A site rich in arginine and lysine poses a chemical problem: these side chains combine a charged tip with a long hydrocarbon stem, so a binder can pair with the charge, pack against the stem, or try both. Here such a surface belongs to a helix-turn-helix domain protein from Cyanophyceae, and the binder is an antibody Fv.

Target: MTFGVIFVKDLYKSVVNKYMGLVRLRIREYAKERGWTIKEVSERSGVVYSTLRTYARSPGLATVDVTALQKLARTFDVMMEDLIEVVEE

Starting Fv: VH: QVQLVESGGGVVQPGRSLRLSCAASGFTFSDYDMHWVRQAPGKGLEWVAVMGDDDDDKDYVDSVKGRFTISRDNSKNTLYLQMNRLRAEDTAVYYCARVPIGAGPGSRSSSDYGMDVWGQGTTVTVSS VL: DIQMTQSPSSLSASVGDRVTITCRASQGIYNFLGWYQQKPGKAPKRLIYAASKLDSGVPSRFSGSGSGTEFTLTISSVQPEDFVTYYCLQSYSDPFTFGGGTKVEIK

A model of the two together, with the target as the first chain:
Amino acid sequence: MTFGVIFVKDLYKSVVNKYMGLVRLRIREYAKERGWTIKEVSERSGVVYSTLRTYARSPGLATVDVTALQKLARTFDVMMEDLIEVVEE
Amino acid sequence: QVQLVESGGGVVQPGRSLRLSCAASGFTFSDYDMHWVRQAPGKGLEWVAVMGDDDDDKDYVDSVKGRFTISRDNSKNTLYLQMNRLRAEDTAVYYCARVPIGAGPGSRSSSDYGMDVWGQGTTVTVSS
Amino acid sequence: DIQMTQSPSSLSASVGDRVTITCRASQGIYNFLGWYQQKPGKAPKRLIYAASKLDSGVPSRFSGSGSGTEFTLTISSVQPEDFVTYYCLQSYSDPFTFGGGTKVEIK
């Protein structure tokens, strides 16, 4: 419990501190590899559909819910850094 | 080599239906969002609709919601626009265009850059 | 929805003139803006992406600048083939929206 909370907070701080710009999430890429629709990813991950569609279609997010990132990384069985692409302004 | 070719335009009366097609070649169709953009005679460009790579990933300009349905068949490399209850103001040249979804893990993202390839257009005329 | 205000709607220039066209977004769109050229009877062609990056095969006389809400397309020395219509497009959020267009006419 404490270890998981510390790890998530540390990753969030690291992403924000390293990347002053925007991030894109590779949700559509990983869904395509698995033959899943965005609705199916929502069901499997527990991320609300409207949030997931916004994340999946955004070319660059200024902020991202770390809990949603954790759920998606788990669902796709990838590391959180594999899900994130930094977009330069 | 990369090519988009629209078809299915024509002259129809108001209230009727028309189905447009956009045939894609020279690229991996499923790696792209597909868009419809229209241009009324003597007017500017108006975005109409987008289709992602699955059935629940679509959106429309408000003026066509409930009347137009975008769809795609990746096995045929074809994008469609079903246009129902056509109105005079739908008279336009209709273009399809592609937008890359993304390149996977790496340094480059092409989804941020808009419409890199366009078809030549197909003309829809809605008149009494 | 993000509105794109493009100005001027038309302008007159002579061959060799410097031409500047502007687009203003109703909210911040970072650099998610492209510039498109359309010749009569033809589909649009992309010139600039990411606000300032020149597309492949586009002459170096074209350049783009700006970020956030204000963007410019510059033609440093306009050529006979450049007397056509130009559009900006925001691709930051759906629905994508075009500016109203600028017709560049020969004086």

All structures and outcomes below come from computation, and none has been confirmed by experiment. Numbering is sequential along each chain. Binder residues are marked VH or VL, and unmarked residues are the target's. Each candidate is compared with the template, the best design so far.

## VH D33A

VH Asp33, in CDR-H1, forms salt bridges with Arg28 and Arg57. In this model, D33A appears to leave the binder far worse at binding the target. No reliable pose emerges, which suggests that a carboxylate between these arginines anchors the complex.

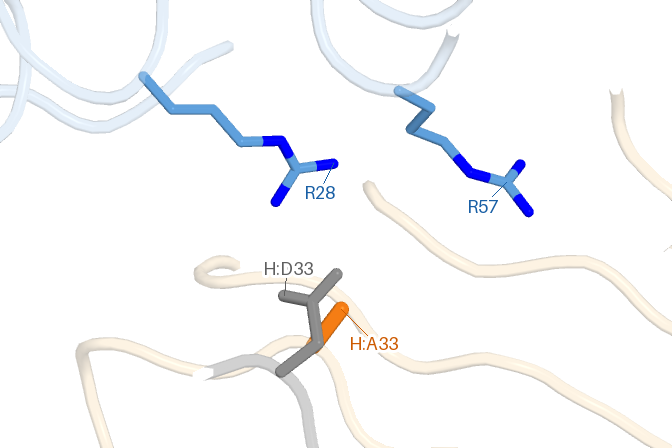
VH D33A beside Arg28 and Arg57, with the old side chain gray, the new one orange and target residues blue. Here and below, any dashes link polar atoms that lie close in one sampled model; the text follows the consensus of the predictions, so the two can differ.

## VH D112R + VL Y92D

VH Asp112 has no stable target contact, and VL Tyr92 grazes Pro59 and Gly60. The pair is predicted to render the binder much less potent. The Fv cannot be placed with confidence. Added positive charge near a basic surface could be responsible, as could the lost aromatic ring.

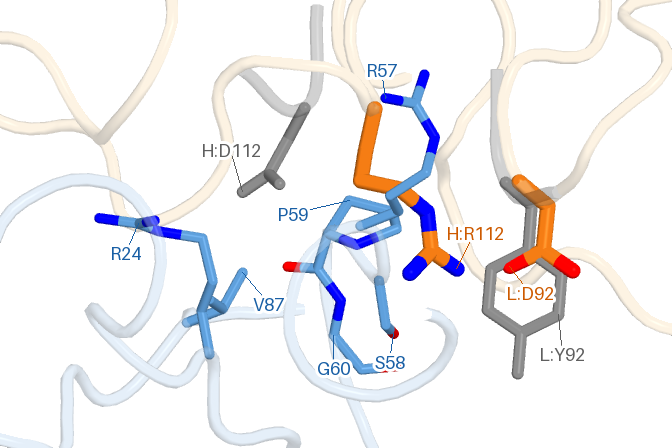
VH D112R + VL Y92D overlaid on the template's pose, with Arg24, Arg57, Pro59 and Gly60.

## VL Y30D

VL Tyr30, in CDR-L1, rests against Leu22 and Glu89. For this binder, Y30D is expected to hinder binding. The pose becomes uncertain. Aspartate probably covers the leucine poorly and may repel the glutamate.

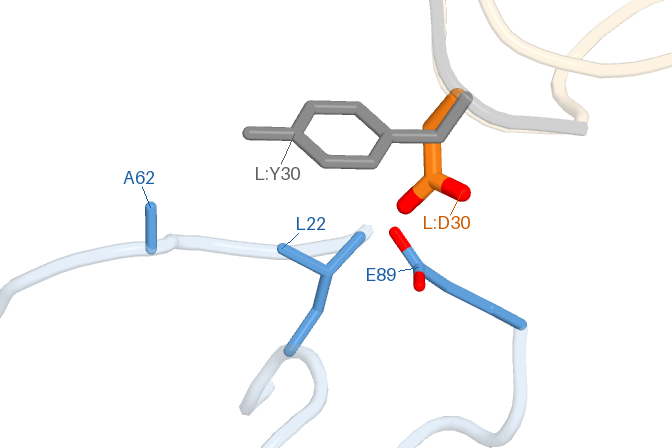
VL Y30D overlaid on the template's pose, near Leu22, Ala62 and Glu89.

## VL S91N

VL Ser91, in CDR-L3, only brushes Pro59. Following S91N, predicted binding is essentially unaltered. Asparagine makes the same glancing contact, so the template stays.

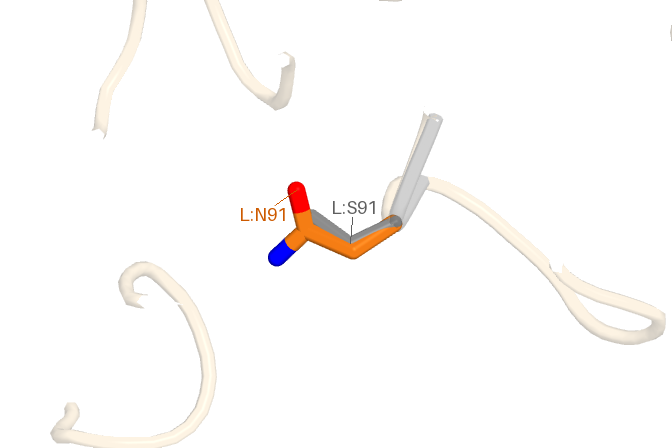
VL S91N, with no target residue near enough to draw.

## VH G106Q

VH Gly106, in CDR-H3, lies just within reach of Arg26. The computed effect of G106Q on binding is neutral. Glutamine finds no lasting partner, and a new backbone hydrogen bond from VH Ser110 to Glu85 brings no evident benefit. Glycine stays.

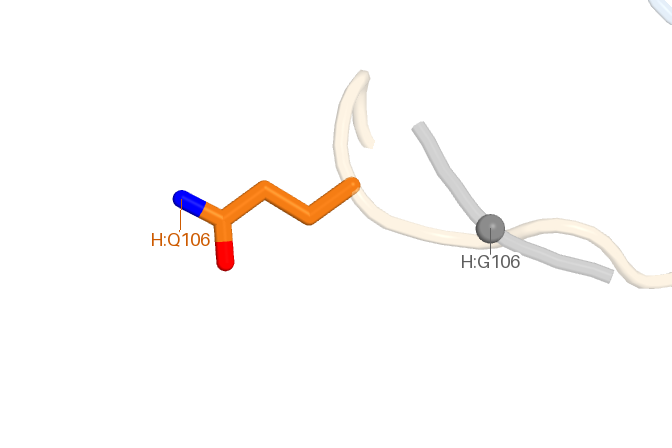
VH G106Q, with the old binder overlaid on the new pose and no target residue near enough to draw.

## VL N31K

VL Asn31 lies against Glu89, the target's last residue. In this model, N31K appears to leave the binder better at binding, and it enters the template. Lysine keeps that contact, while VH Asp54 loses its hydrogen bond to the Ile38 backbone. Attraction to the acidic tail is a plausible reason for the gain, though no salt bridge is seen.

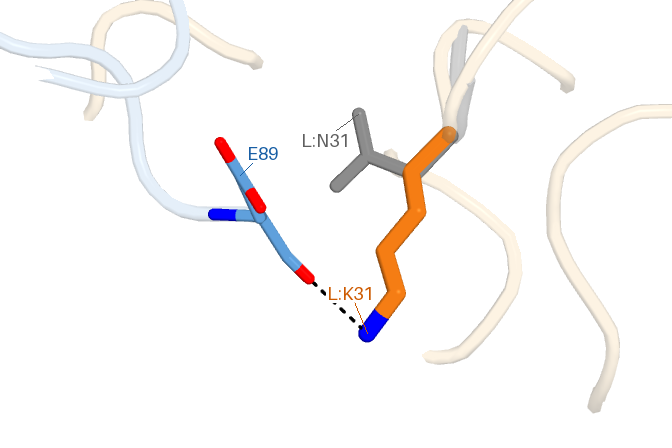
VL N31K beside Glu89, with the old binder overlaid on the new pose.

## VH K58D + VL Y30M

The backbone of VH Lys58 hydrogen-bonds to Arg53, and VL Tyr30 covers Leu22. These replacements render the binder less potent in the prediction. The pose shifts, VH Asp58 hardly reaches Arg53, and VL Met30 lies against Gly21, Val87 and Glu89 instead. VH Asp54 regains its Ile38 bond, but VH Tyr113 leaves Pro59. Either replacement could be costly, although the result fits a preference for a ring over Leu22.

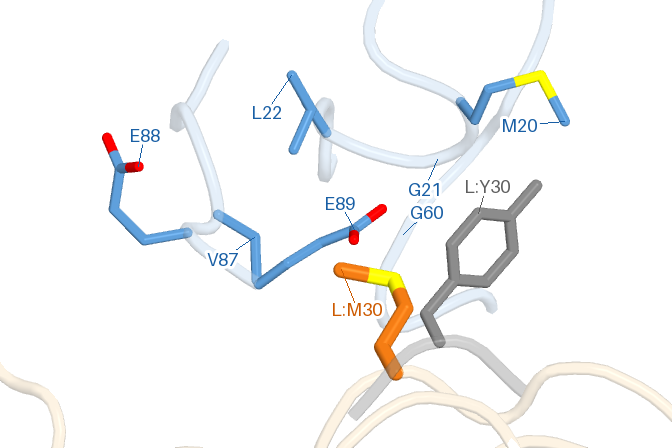
VL Y30M among Gly21, Leu22, Val87 and Glu89.

## VH D53F + I101H + P105L

VH Asp53 forms a salt bridge with Arg28, VH Ile101 leans on the same arginine, and VH Pro105 has no regular partner. For this binder, the combination is predicted to help binding, and all three carry forward.

VH Phe53 packs against Arg28, Ala31, Lys32 and Ile38. VH His101 both touches and hydrogen-bonds to Arg28, and VH Leu105 reaches Glu33. VH Val50 also settles against Arg57, and VH Asp54 recovers its Ile38 bond. Broader packing, much of it on the stems of charged residues, seems to outweigh the lost salt bridge, but no single replacement can be credited.

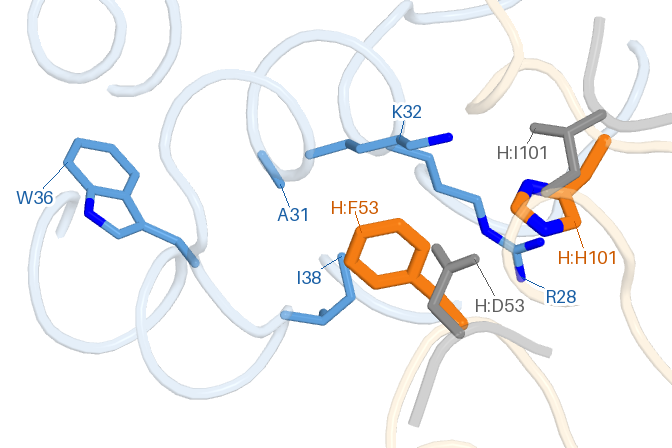
VH D53F and I101H with Arg28, Ala31, Lys32 and Ile38.

## VH D54N + D56F + VL S91N

VH Asp54 contacts Thr37 and bonds to the Ile38 backbone, the VH Asp56 backbone bonds to Tyr49, and VL Ser91 skims Pro59. Following these replacements, modelled binding is reduced. VH Asn54 makes only faint contacts, VH Phe56 rests on Thr37, and VH Phe53 loses Ala31. Since VL S91N was neutral earlier, the lost CDR-H2 hydrogen bonds and charges are the likelier cause.

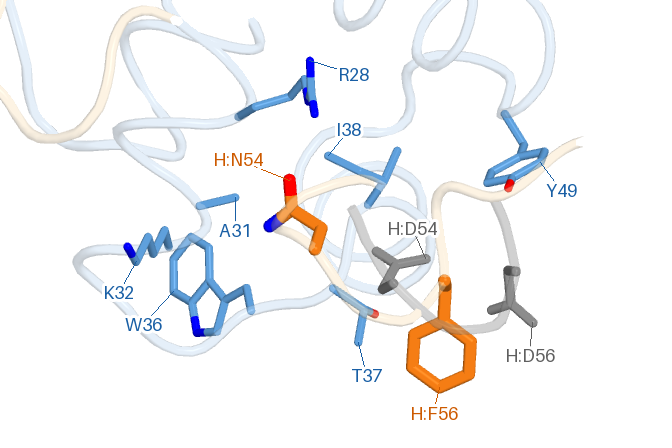
VH D56F and D54N near Thr37, Ile38 and Tyr49.

## VH F53G + D54E + D57E

VH Phe53 covers Arg28, Ala31, Lys32 and Ile38, VH Asp54 engages Thr37 and Ile38, and VH Asp57 pairs with Arg28, Arg53 and Arg57. The predicted effect on binding is strongly detrimental. Glycine supplies no packing, and VH Glu54 keeps only Thr37. VH Glu57 touches Ile38 but pairs with Arg28 alone. Keeping the charge evidently does not keep the geometry, though the missing ring may matter as much.

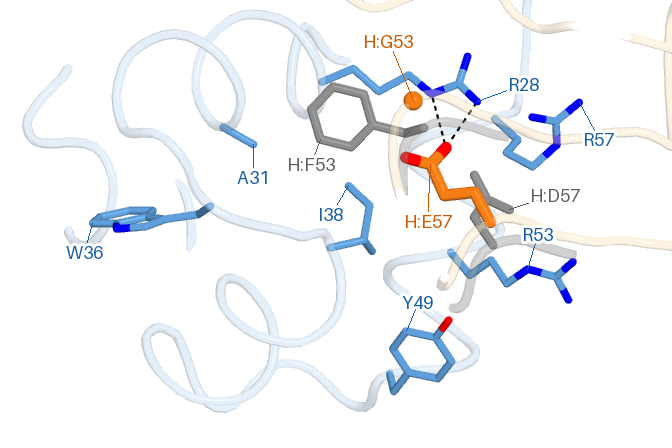
VH D57E and F53G with Arg28, Ile38, Arg53 and Arg57.

## VH S30A + G52W

VH Ser30 grazes Lys32, and VH Gly52 grazes Arg57. In this model, the pair appears to leave the binder no better or worse at binding. VH Ala30 has no steady contact, while VH Trp52 lies against Arg57. In a shifted pose, VH Asp54 pairs with Arg28 and VH Asp55 with Arg57, but VH Val50 and VH Phe53 lose packing. Gains and losses seem to cancel, and the template stays.

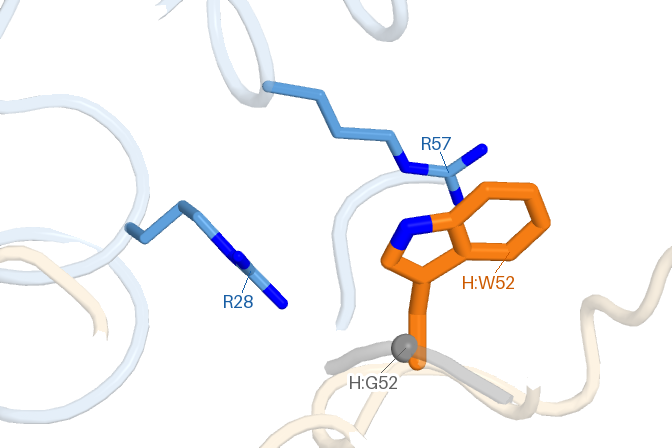
VH G52W beside Arg28 and Arg57.

## VH A103Q

VH Ala103, in CDR-H3, lightly touches Glu29 and Lys32. A103Q is predicted to render the binder less potent. Glutamine only skims Glu29, and VH Arg108 ends up near Arg26. The larger side chain may nudge the loop into that repulsive arrangement.

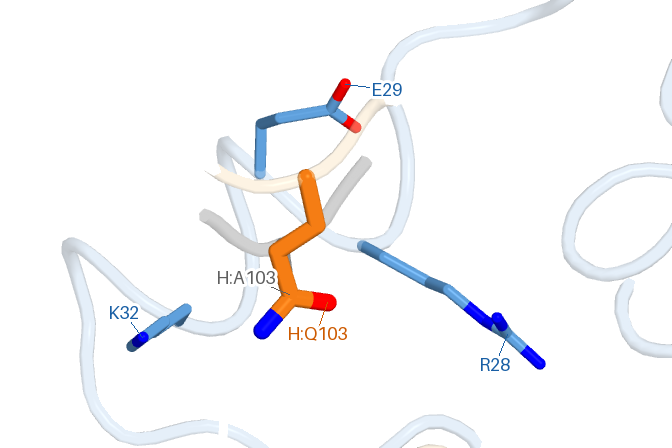
VH A103Q near Arg28, Glu29 and Lys32.

## VH F53W + G114S

VH Phe53 sits against Arg28, Ala31, Lys32 and Ile38, while VH Gly114 makes no consistent contact. For this binder, the pair is binding-neutral by computation. Tryptophan packs on Lys32 and bonds to the Trp36 backbone, and VH Ser114 stays unengaged. VH Asp56 gains contacts with Ile38, Lys39 and Tyr49, perhaps offsetting the ring's narrower packing. Neither replacement is kept.

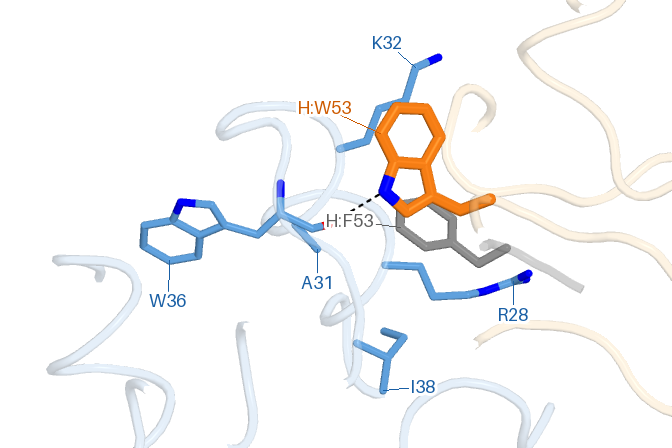
VH F53W with Arg28, Lys32, Trp36 and Ile38.

## VH D31Y

VH Asp31 forms a salt bridge with Lys32. Following D31Y, predicted binding is reduced. Tyrosine merely lies against the lysine, and VH Val50 loses Arg57. Packing seems a poor substitute here for a polar bond to the amine.

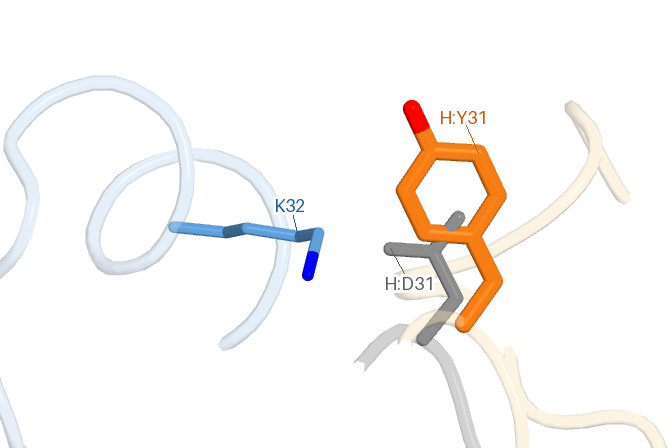
VH D31Y beside Lys32.

## VH D31N + D54Q

VH Asp31 pairs with Lys32, and VH Asp54 contacts Thr37 and the Ile38 backbone. The computed effect on binding is favorable, and both replacements join the template.

VH Asn31 hydrogen-bonds to Lys32, so a full charge appears dispensable there. VH Gln54 reaches the Arg28 backbone and packs against Thr37 and Ile38. As the pose shifts, VH Asp56 bonds to the Ile38 and Lys39 backbones, while VH Phe53 gives up Ala31 and Ile38 and VH Tyr113 leaves Pro59. The richer backbone bonding may explain the gain, but neither replacement is tested alone.

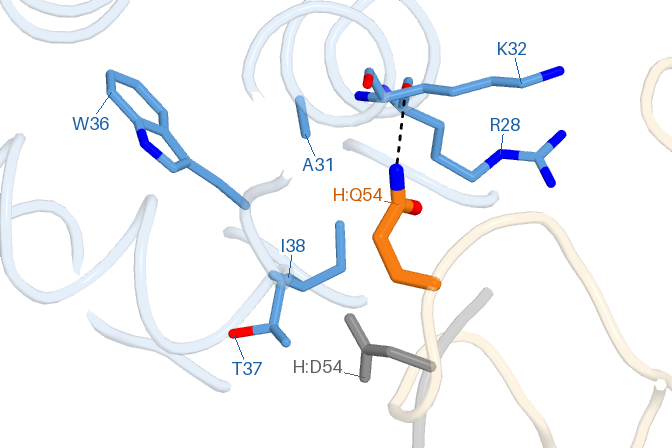
VH D54Q with Arg28, Thr37 and Ile38.

## VH H101L

In the current template, VH His101 hydrogen-bonds to Glu29. In this model, H101L appears to leave the binder about equally good at binding. Leucine just brushes Arg28, and VH Arg108 loses its bond to the Val86 backbone. The contacts do not explain why this costs so little. Histidine stays.

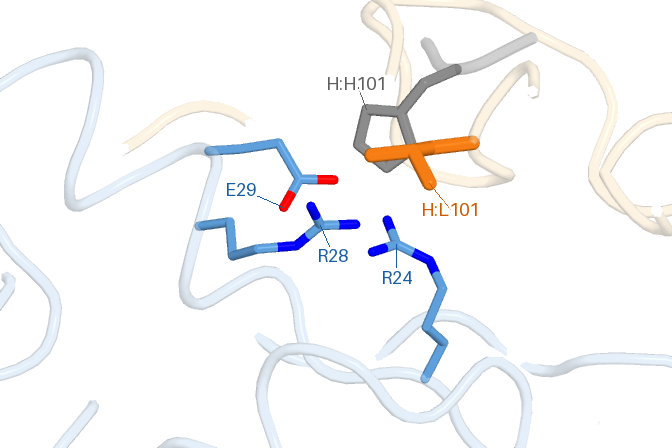
VH H101L near Arg24, Arg28 and Glu29.

## VH V50S

VH Val50, in CDR-H2, packs against Arg57. V50S is expected to render the binder less potent. Serine hydrogen-bonds to Arg57, but VH Asp33 loses its salt bridge to that residue, and new contacts elsewhere do not compensate. Valine may hold the arginine where the aspartate can reach it.

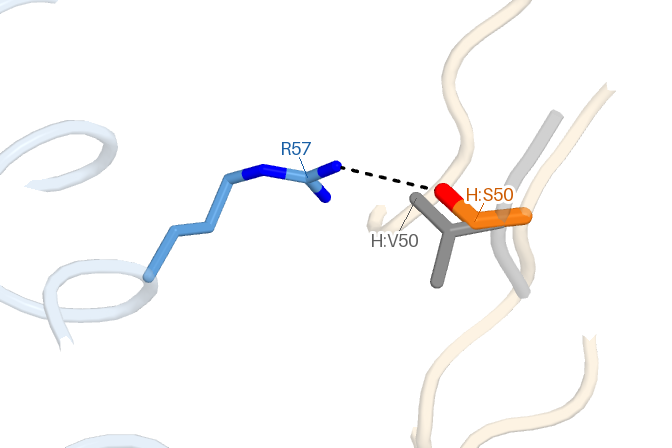
VH V50S beside Arg57.

## What this target wants

The best design carries VH D31N + D53F + D54Q + I101H + P105L and VL N31K. It has a confidently modelled interface and is predicted to bind far better than the starting Fv.

Final Fv: VH: QVQLVESGGGVVQPGRSLRLSCAASGFTFSNYDMHWVRQAPGKGLEWVAVMGFQDDDKDYVDSVKGRFTISRDNSKNTLYLQMNRLRAEDTAVYYCARVPHGAGLGSRSSSDYGMDVWGQGTTVTVSS VL: DIQMTQSPSSLSASVGDRVTITCRASQGIYKFLGWYQQKPGKAPKRLIYAASKLDSGVPSRFSGSGSGTEFTLTISSVQPEDFVTYYCLQSYSDPFTFGGGTKVEIK

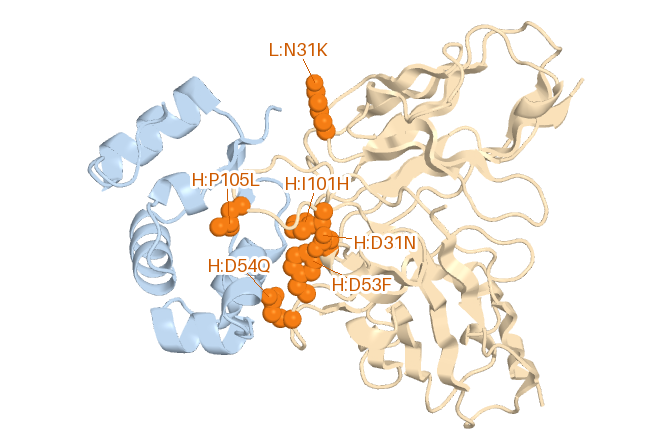
The final complex, with the target pale blue, the binder pale orange and side chains that differ from the start shown as orange spheres.

The predictions favor an acidic core facing Arg28 and Arg57. VH Asp33 has the most direct support, with VH Asp57 and the untested VL Asp94 alongside it and nonpolar VH Val50 against Arg57.

Around that core, they favor an aromatic ring at VH 53, a polar partner for Lys32 at VH 31, and VH Gln54 with VH Asp56 along the Thr37 to Lys39 stretch. VH Leu105 adds packing on Tyr30 and Glu33. Much of this evidence comes from combined replacements. On the light chain, VL Tyr30 and the untested VL Phe32 cover Leu22, and VL Lys31 suits the acidic tail. VL 91, VH 101 and VH 106 tolerate the replacements tried.

The predictions argue against stripping the core carboxylates, putting an acid at VL 30, using serine at VH 50, or adding bulk at VH 31 or VH 103.